# Side-chain preferences of an antibody Fv against an XRE family regulator

## The starting design and its site

The starting design is an antibody Fv that sits across several helices and a connecting loop of an XRE family transcriptional regulator from Actinomycetes. The target sequence may represent just one domain of that protein.

Target: MTDLAMRPLGRAAHKASVESASPAIVARLQEVLGRDVVAIITGKTPRQVSRWISGDATPPLGEQRLLRDTFQVVELLAEVDPDEVVRAWFIGMNPQLEDAAPAEVIAEGRVRDVMAAARAFVNAG

Starting design: VH: QVQLQQSGPRLVRPSQTLSLTCAISGDSVSRGFVSWNWIRQSPSRGLEWLGYTEYSEEWNNDYAVSVKSRITVNPDTSRNQFTLQLNSVTPEDTALYYCARGRKIRPFGYWGQGTLVTVSS VL: QSALTQPASVSGSPGQSITISCTGTSSDIGDYDNVSWYQQHPDKAPKVLLYYVSIRPSGVSSRFSGSKSGNTASLTISGLQAEDQADYHCSSVLDNGYYVFGGGTKLTVL

Modelled complex:
């Protein structure tokens, strides 16, 4: 079967997020969530997100943390669901998050709550 | 449950200041990353966003270009409310005014009951 | 400056499907998914039907659906019912962060 089936869920996502806040992480987030959602999460414009992907600008340290945290959540979900389901999860209202979207809750700095909701979603699924 | 209750006068004379208040229950005006908005509605213009106040590490405001020179939206944390002040009104400011709570993904999920304000002599 | 264009009125008979369009530019609809739809009955505040183009909040009937193609967002109401008679508004967010609304569409159920 695939190498992905042989790996523990969540461990690969965590390792990748700790080692890099690179343009590749931002590009992956844009691919799954869309540029406008990444802009919302980081409190920046879609143009600013594009400049991070091209390397023309570097995210500030606070935004680098948000990007790494978001990447962890995305990769956890993507190990078991297609990108379209992951995107829908990030923008849908979540009862565990007081009916807020996970993208909004990450933007507030509550990534622990979002990760708990993501693990619950994966386990239910 | 979040509820928004509006108050303020229904008749304002031209050149005066229109002032409205929106009282919040079930949430806090200082809740981070939530915007507190004013939106008005008239037969000629439909719904028109006017501006907001929002707490995000500090208080921030933004206003529609059409009213930016005349509008102020202020939070009142001690009374858990926010206000609209629109200076130098004309009959074109006659409208049904709403307050609304917004979030970045789902804007305007909660609305006040509306206040019809008439500007005439 | 961009304005969102909606038809002034649409009508349909019970059981039919109808579609309401909302047309803007690349800067408000085309490049972004920030489109919302509101239903407004007479003397009531608007109520959100859809956000982010196609997502229904809890409690909104699956008869309401949304889509986007190019610079046009669409609200579709299937299985039209008498209580669907209302005004419908689209909205989006401009590049500068400002909110804009369409002019509104009056739906008449025949």

Residues are numbered sequentially along each chain, not by an antibody scheme, and binder residues are labelled heavy or light. In CDR-H3, heavy Arg103 pairs with target Glu104 and Glu108, while heavy Ile105 lies against target Ile40 and Ile91. CDR-L1 meets target Asp36 and Pro46, and the CDR-L2 region covers target Ile91 and Met93.

Structures and outcomes alike are computed, not measured, with each change in binding reflecting how a model judges the predicted interface. Each trial makes one or more swaps in the template, the best design up to that point, and is compared with it.

## CDR-H3 and the neighbouring aromatics

Trial 1 changes heavy phenylalanine 33 to tyrosine, heavy lysine 104 to leucine and light tyrosine 32 to leucine. The original residues touch target Glu108, Ile40 and Pro46, respectively. The variant ranks lower. It cannot be placed reliably on the target, so its contacts offer no explanation.

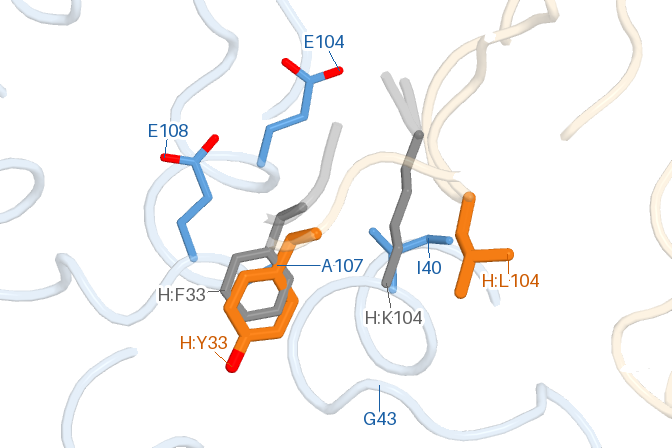
Heavy phenylalanine 33 to tyrosine and lysine 104 to leucine near target Ile40 and Glu108, with old side chains gray, new ones orange and target residues blue. Each close-up shows one of several predicted models, with close polar atoms joined by dashes; the discussion ignores those that don't recur across predictions.

Trial 2 swaps light tyrosine 32 to tryptophan and light proline 57 to lysine, residues that rest on target Pro46 and Met93. Predicted affinity is far lower, and the modelled complex is uncertain. A bulkier ring or a charge beside methionine could each be responsible.

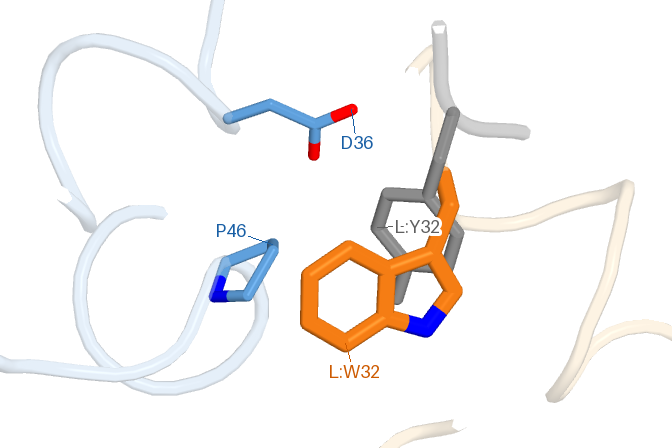
Light tyrosine 32 to tryptophan, with target Asp36 and Pro46.

Trial 3 takes heavy arginine 103 to serine and heavy lysine 104 to arginine. The first forms salt bridges with target Glu104 and Glu108, and the second leans on target Ile40. This pair comes out far behind in the prediction, with no dependable placement. Serine cannot form those bridges, and an arginine one position along apparently does not compensate.

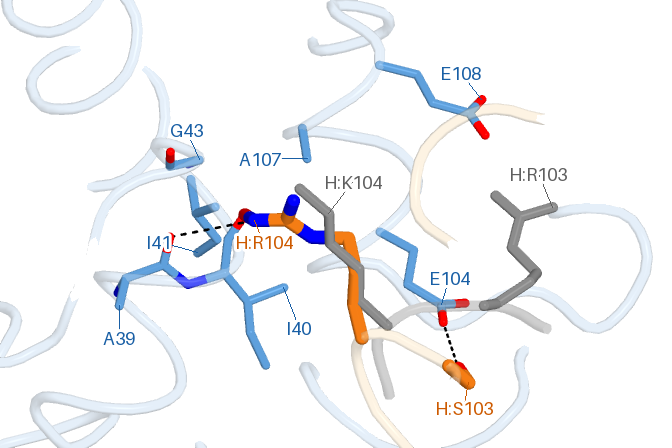
Heavy arginine 103 to serine and lysine 104 to arginine, with target Ile40, Glu104 and Glu108.

Trial 4 combines heavy arginine 106 to phenylalanine, light tyrosine 51 to valine and light isoleucine 55 to methionine. The arginine touches target Met93 and makes a backbone hydrogen bond to target Glu104. The tyrosine hydrogen-bonds to the backbone of target Ile91 and Met93, and the isoleucine contacts target Ile91. Predicted binding is reduced. The new geometry is unresolved, but valine's lack of a hydroxyl is one plausible cost.

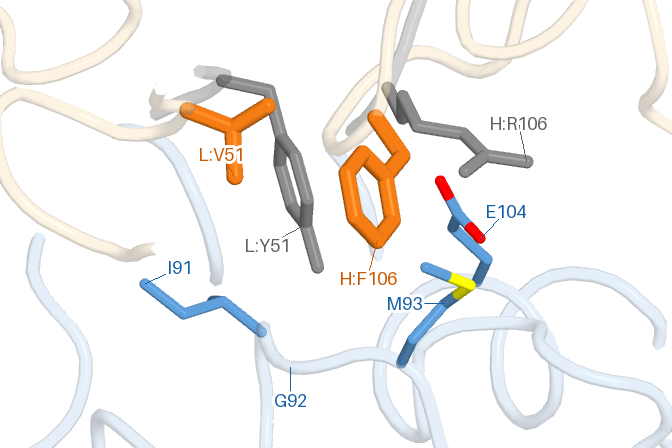
Heavy arginine 106 to phenylalanine and light tyrosine 51 to valine, with target Ile91, Met93 and Glu104.

Trial 5 changes heavy phenylalanine 33 to leucine, heavy arginine 103 to asparagine and heavy arginine 106 to tyrosine. Between them, these residues contact target Met93, Glu104 and Glu108. The set is predicted to be strongly deleterious and yields no trustworthy complex. Removing two positive charges opposite an acidic surface may account for this.

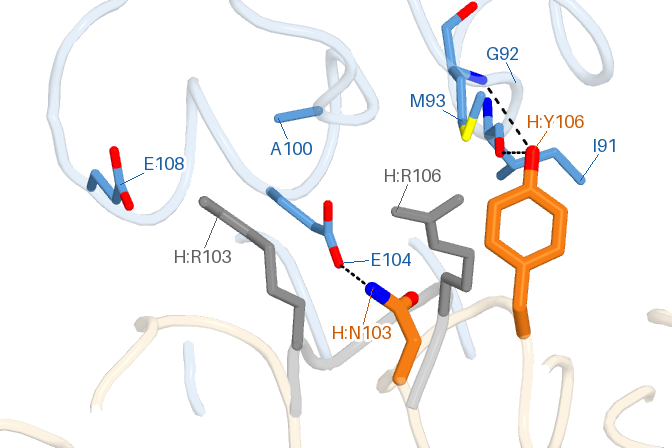
Heavy arginine 103 to asparagine and arginine 106 to tyrosine, with target Met93, Glu104 and Glu108.

Trial 6 makes a single swap, light tyrosine 51 to glutamate. This framework residue lies against target Met93 while bonding to the target backbone. The variant ranks far lower, and its position on the target is unclear. Glutamate probably suits the site poorly because it lacks both the ring and the hydroxyl donor, and brings a charge to a nonpolar patch.

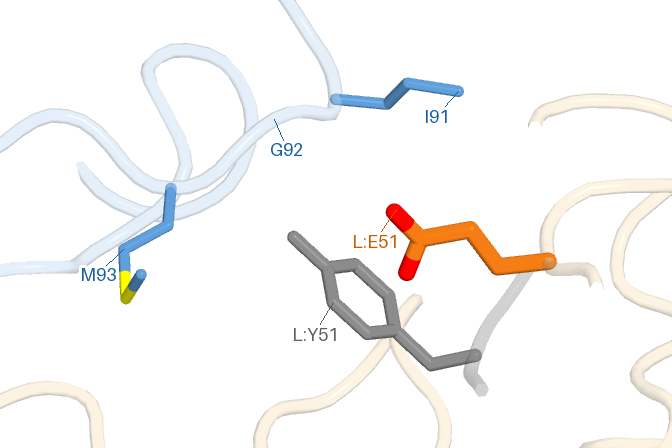
Light tyrosine 51 to glutamate, with target Ile91, Gly92 and Met93.

Trial 7 swaps only heavy arginine 103 to proline, at the position that bridges target Glu104 and Glu108. Predicted binding is sharply reduced, and no reliable arrangement emerges. Proline may distort the loop, but the serine and asparagine variants also fall far behind, making loss of the salt bridges the simplest shared explanation.

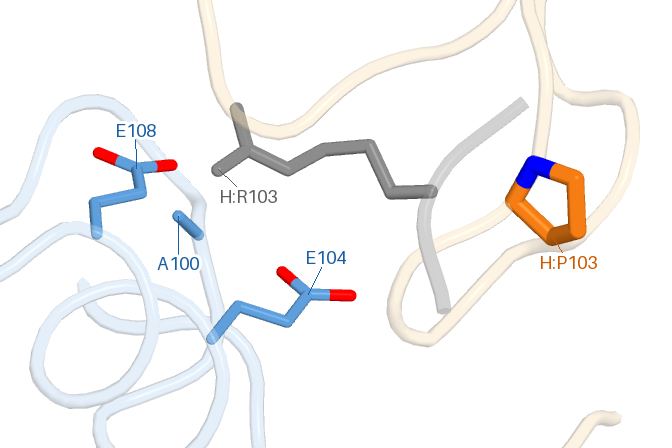
Heavy arginine 103 to proline, laid onto the earlier design's pose, with target Ala100, Glu104 and Glu108.

Trial 8 changes heavy arginine 106 to asparagine, beside target Met93 and Glu104. The swap is predicted to be roughly neutral, and the starting design remains the template. Asparagine only grazes those two residues, which suggests that this arginine, unlike heavy Arg103, brings little net benefit.

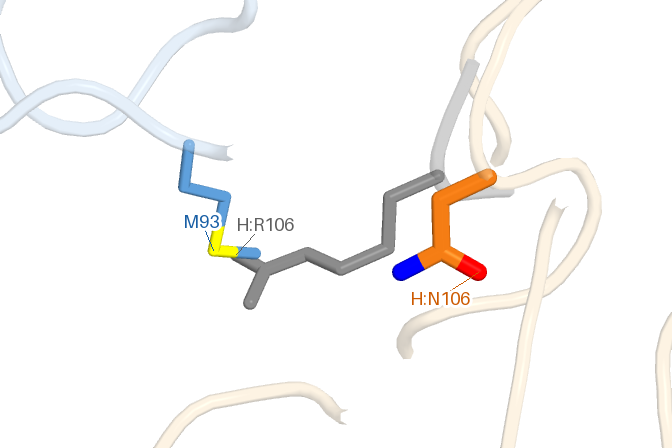
Heavy arginine 106 to asparagine, with target Met93.

Trial 9 changes heavy arginine 106 to isoleucine, starting from the same contacts with target Met93 and Glu104. Predicted affinity is higher, and the variant becomes the template. Isoleucine keeps the Met93 contact and the backbone hydrogen bond, and also fits against target Ala100, Ala101 and Glu104. Nearby, light Tyr51 gains contact with target Ile91. A compact hydrophobic side chain seems to match this methionine and alanine surface better than a long, charged one.

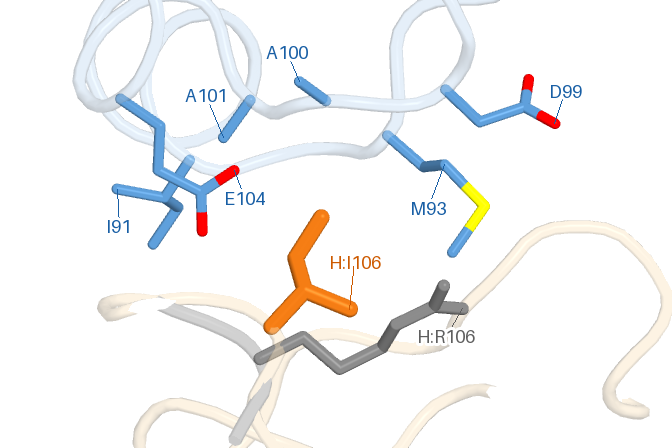
Heavy arginine 106 to isoleucine, with target Met93, Ala100, Ala101 and Glu104.

## The light-chain loops and the central patch

Trial 10 swaps light aspartate 31 to tyrosine, light asparagine 34 to lysine and light tyrosine 51 to leucine. The first two merely brush target Asp36, whereas the third bonds to the backbone of target Ile91 and Met93. The variant falls far behind in the prediction, without a credible binding geometry. No swap is isolated, but the result agrees with the other variants lacking light Tyr51, whose hydrogen bonds leucine cannot supply.

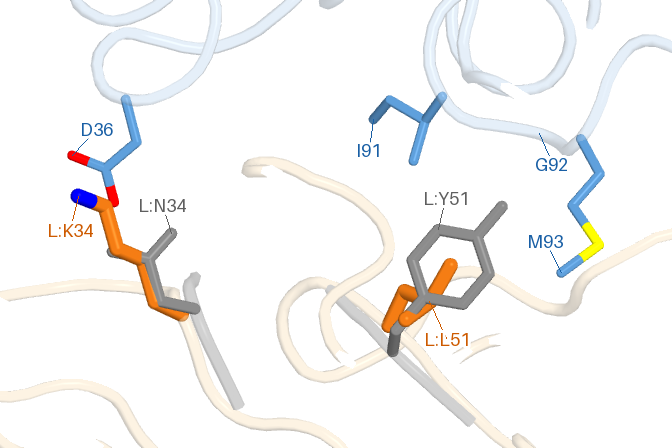
Light asparagine 34 to lysine and tyrosine 51 to leucine, with target Asp36, Ile91 and Met93.

Trial 11 swaps heavy isoleucine 105 to leucine, light asparagine 34 to tyrosine and light isoleucine 55 to tyrosine. Heavy Ile105 contacts target Ile40, Ile91, Ala101 and Glu104, light Asn34 scarcely reaches target Asp36, and light Ile55 touches target Ile91. Predicted binding is greatly improved, and all three swaps enter the template.

Light Tyr34 now hydrogen-bonds to the backbone of target Asp36 and lies against that residue, Ile40 and Pro46. Light Tyr55 spans target Ala88 and Ile91. Heavy Leu105 retains its predecessor's contacts except target Ala101, which heavy Ile106 also loses, and heavy Arg103 no longer touches target Ala100. The two rings plausibly cover surface that the smaller residues leave open, although the gain can be assigned only to the set.

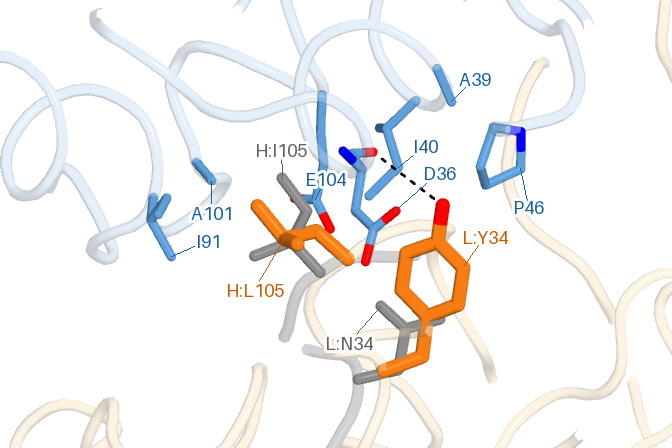
Heavy isoleucine 105 to leucine and light asparagine 34 to tyrosine, with target Asp36, Ile40, Pro46 and Ile91.

Trial 12 changes heavy isoleucine 106 to lysine, light aspartate 31 to tyrosine and light proline 57 to phenylalanine. The isoleucine touches target Met93 and Glu104, the aspartate makes a backbone hydrogen bond to target Arg35, and the proline meets target Met93. The variant ranks lower. Both new light-chain residues preserve those contacts, while lysine forms a salt bridge with target Glu104 in place of the earlier packing and backbone bond. Light Tyr51 shifts its packing from target Ile91 to Met93, which light Ser58 also reaches. The added salt bridge may not repay the disturbed hydrophobic fit.

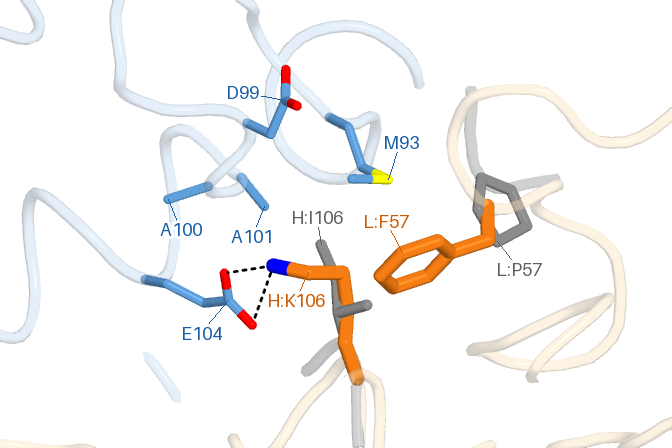
Heavy isoleucine 106 to lysine and light proline 57 to phenylalanine, with target Met93 and Glu104.

Trial 13 combines light tyrosine 32 to tryptophan, light tyrosine 52 to histidine and light aspartate 95 to glutamine. Light Tyr32 rests on target Pro46, light Tyr52 covers target Asp36, Val37 and Ile91, and light Asp95 skims target Thr45 and Pro46. Predicted affinity is lower. Tryptophan still meets Pro46, but histidine keeps only Ile91 and glutamine has no lasting contact. Reduced coverage by histidine is one possible cause, though either accompanying swap could matter as much.

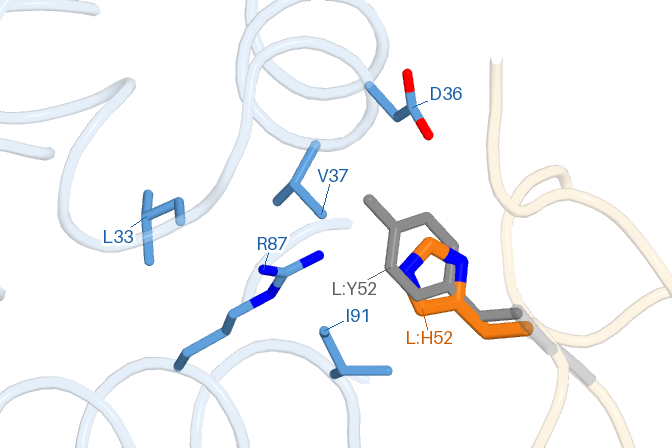
Light tyrosine 52 to histidine, with target Asp36, Val37 and Ile91.

## CDR-H2 and the surrounding loops

Trial 14 swaps heavy glutamate 54 to glutamine, at a position with no persistent target contact. Predicted binding is essentially unchanged, and the swap is not kept. Glutamine likewise stays clear of the target, so this charge appears to matter little.

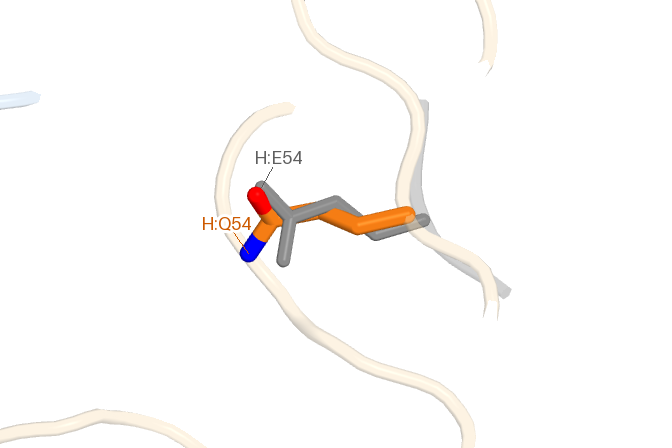
Heavy glutamate 54 to glutamine, with no target residue close enough to draw.

Trial 15 changes heavy phenylalanine 33 to tyrosine, light aspartate 31 to tryptophan and light tyrosine 52 to methionine. The first touches target Glu108, the second bonds through its backbone to target Arg35, and the third covers target Asp36, Val37 and Ile91. The variant comes out about level in the prediction, leaving the template as it is.

Tyrosine keeps the Glu108 contact, tryptophan adds packing against Arg35, and methionine retains only Ile91. Elsewhere, light Asp33 settles against target Asp36 and light Tyr55 hydrogen-bonds to target Arg87, but heavy Ile106 loses its hold on target Glu104 and light Tyr51 its bond to target Met93. Gains and losses may cancel. Narrower coverage at light position 52 therefore need not lower a design's rank.

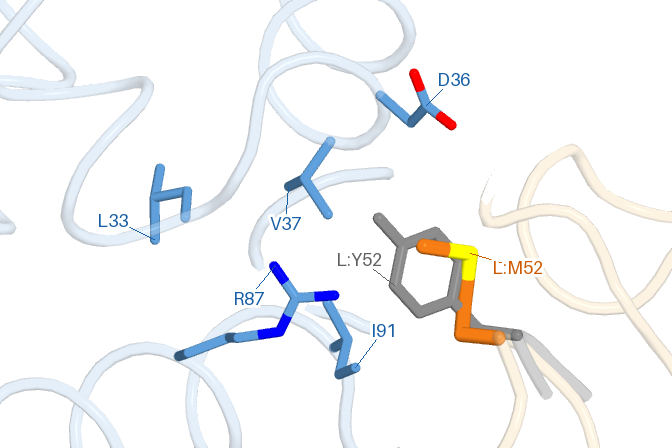
Light tyrosine 52 to methionine, with target Asp36, Val37, Arg87 and Ile91.

Trial 16 swaps heavy glutamate 57 to aspartate and light leucine 94 to aspartate. Neither original residue is in sustained contact with the target. The pair is predicted to be beneficial and is carried forward. Neither aspartate engages the target consistently, so the contacts do not explain the gain.

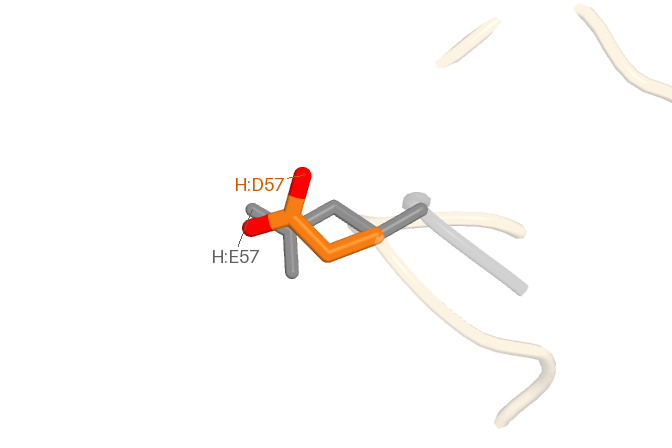
Heavy glutamate 57 to aspartate, with no target residue near enough to show.

## The interface as a whole

The design from trial 16 is the best overall and ranks far higher than the start. It carries heavy Asp57, Leu105 and Ile106, together with light Tyr34, Tyr55 and Asp94.

Final design: VH: QVQLQQSGPRLVRPSQTLSLTCAISGDSVSRGFVSWNWIRQSPSRGLEWLGYTEYSDEWNNDYAVSVKSRITVNPDTSRNQFTLQLNSVTPEDTALYYCARGRKLIPFGYWGQGTLVTVSS VL: QSALTQPASVSGSPGQSITISCTGTSSDIGDYDYVSWYQQHPDKAPKVLLYYVSYRPSGVSSRFSGSKSGNTASLTISGLQAEDQADYHCSSVDDNGYYVFGGGTKLTVL

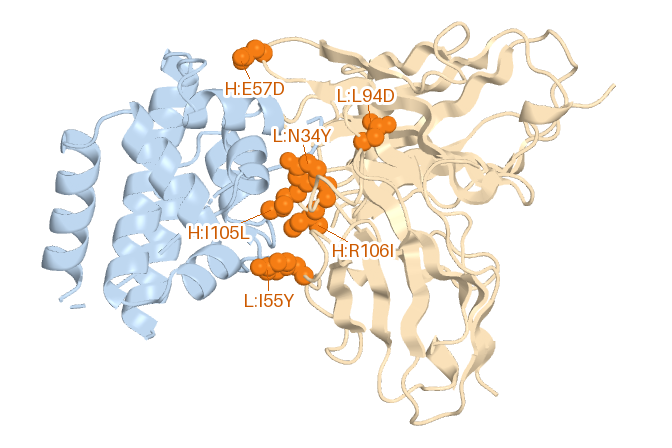
The whole final complex, with the target pale blue, the binder pale orange and side chains that differ from the start as orange spheres.

The predictions favor a binder that covers target Ile40, Ile91 and Met93 with hydrophobic side chains while presenting a positive charge to target Glu104 and Glu108. In CDR-H3, this means arginine at heavy 103 and branched aliphatic residues at heavy 105 and 106, where isoleucine at 106 has the support of a single swap. On the light chain, they favor tyrosines at 34 and 51, which combine ring packing with hydrogen bonds to the target backbone, and another at 55 over target Ala88 and Ile91. The evidence for light Tyr34, light Tyr55 and heavy Leu105 is joint, as is that for the two new aspartates.

Around this core, the best design keeps aromatics at heavy 33, light 32 and light 52, and light Asp95 forms a salt bridge with target Arg47, though none of these is tested alone. The predictions most clearly disfavor replacing heavy Arg103 or light Tyr51, since every variant lacking either ranks lower. More tentatively, they disfavor lysine or large aromatics at heavy 106 and replacements of light Tyr32 or Pro57, all of which appear only in combinations that come out behind.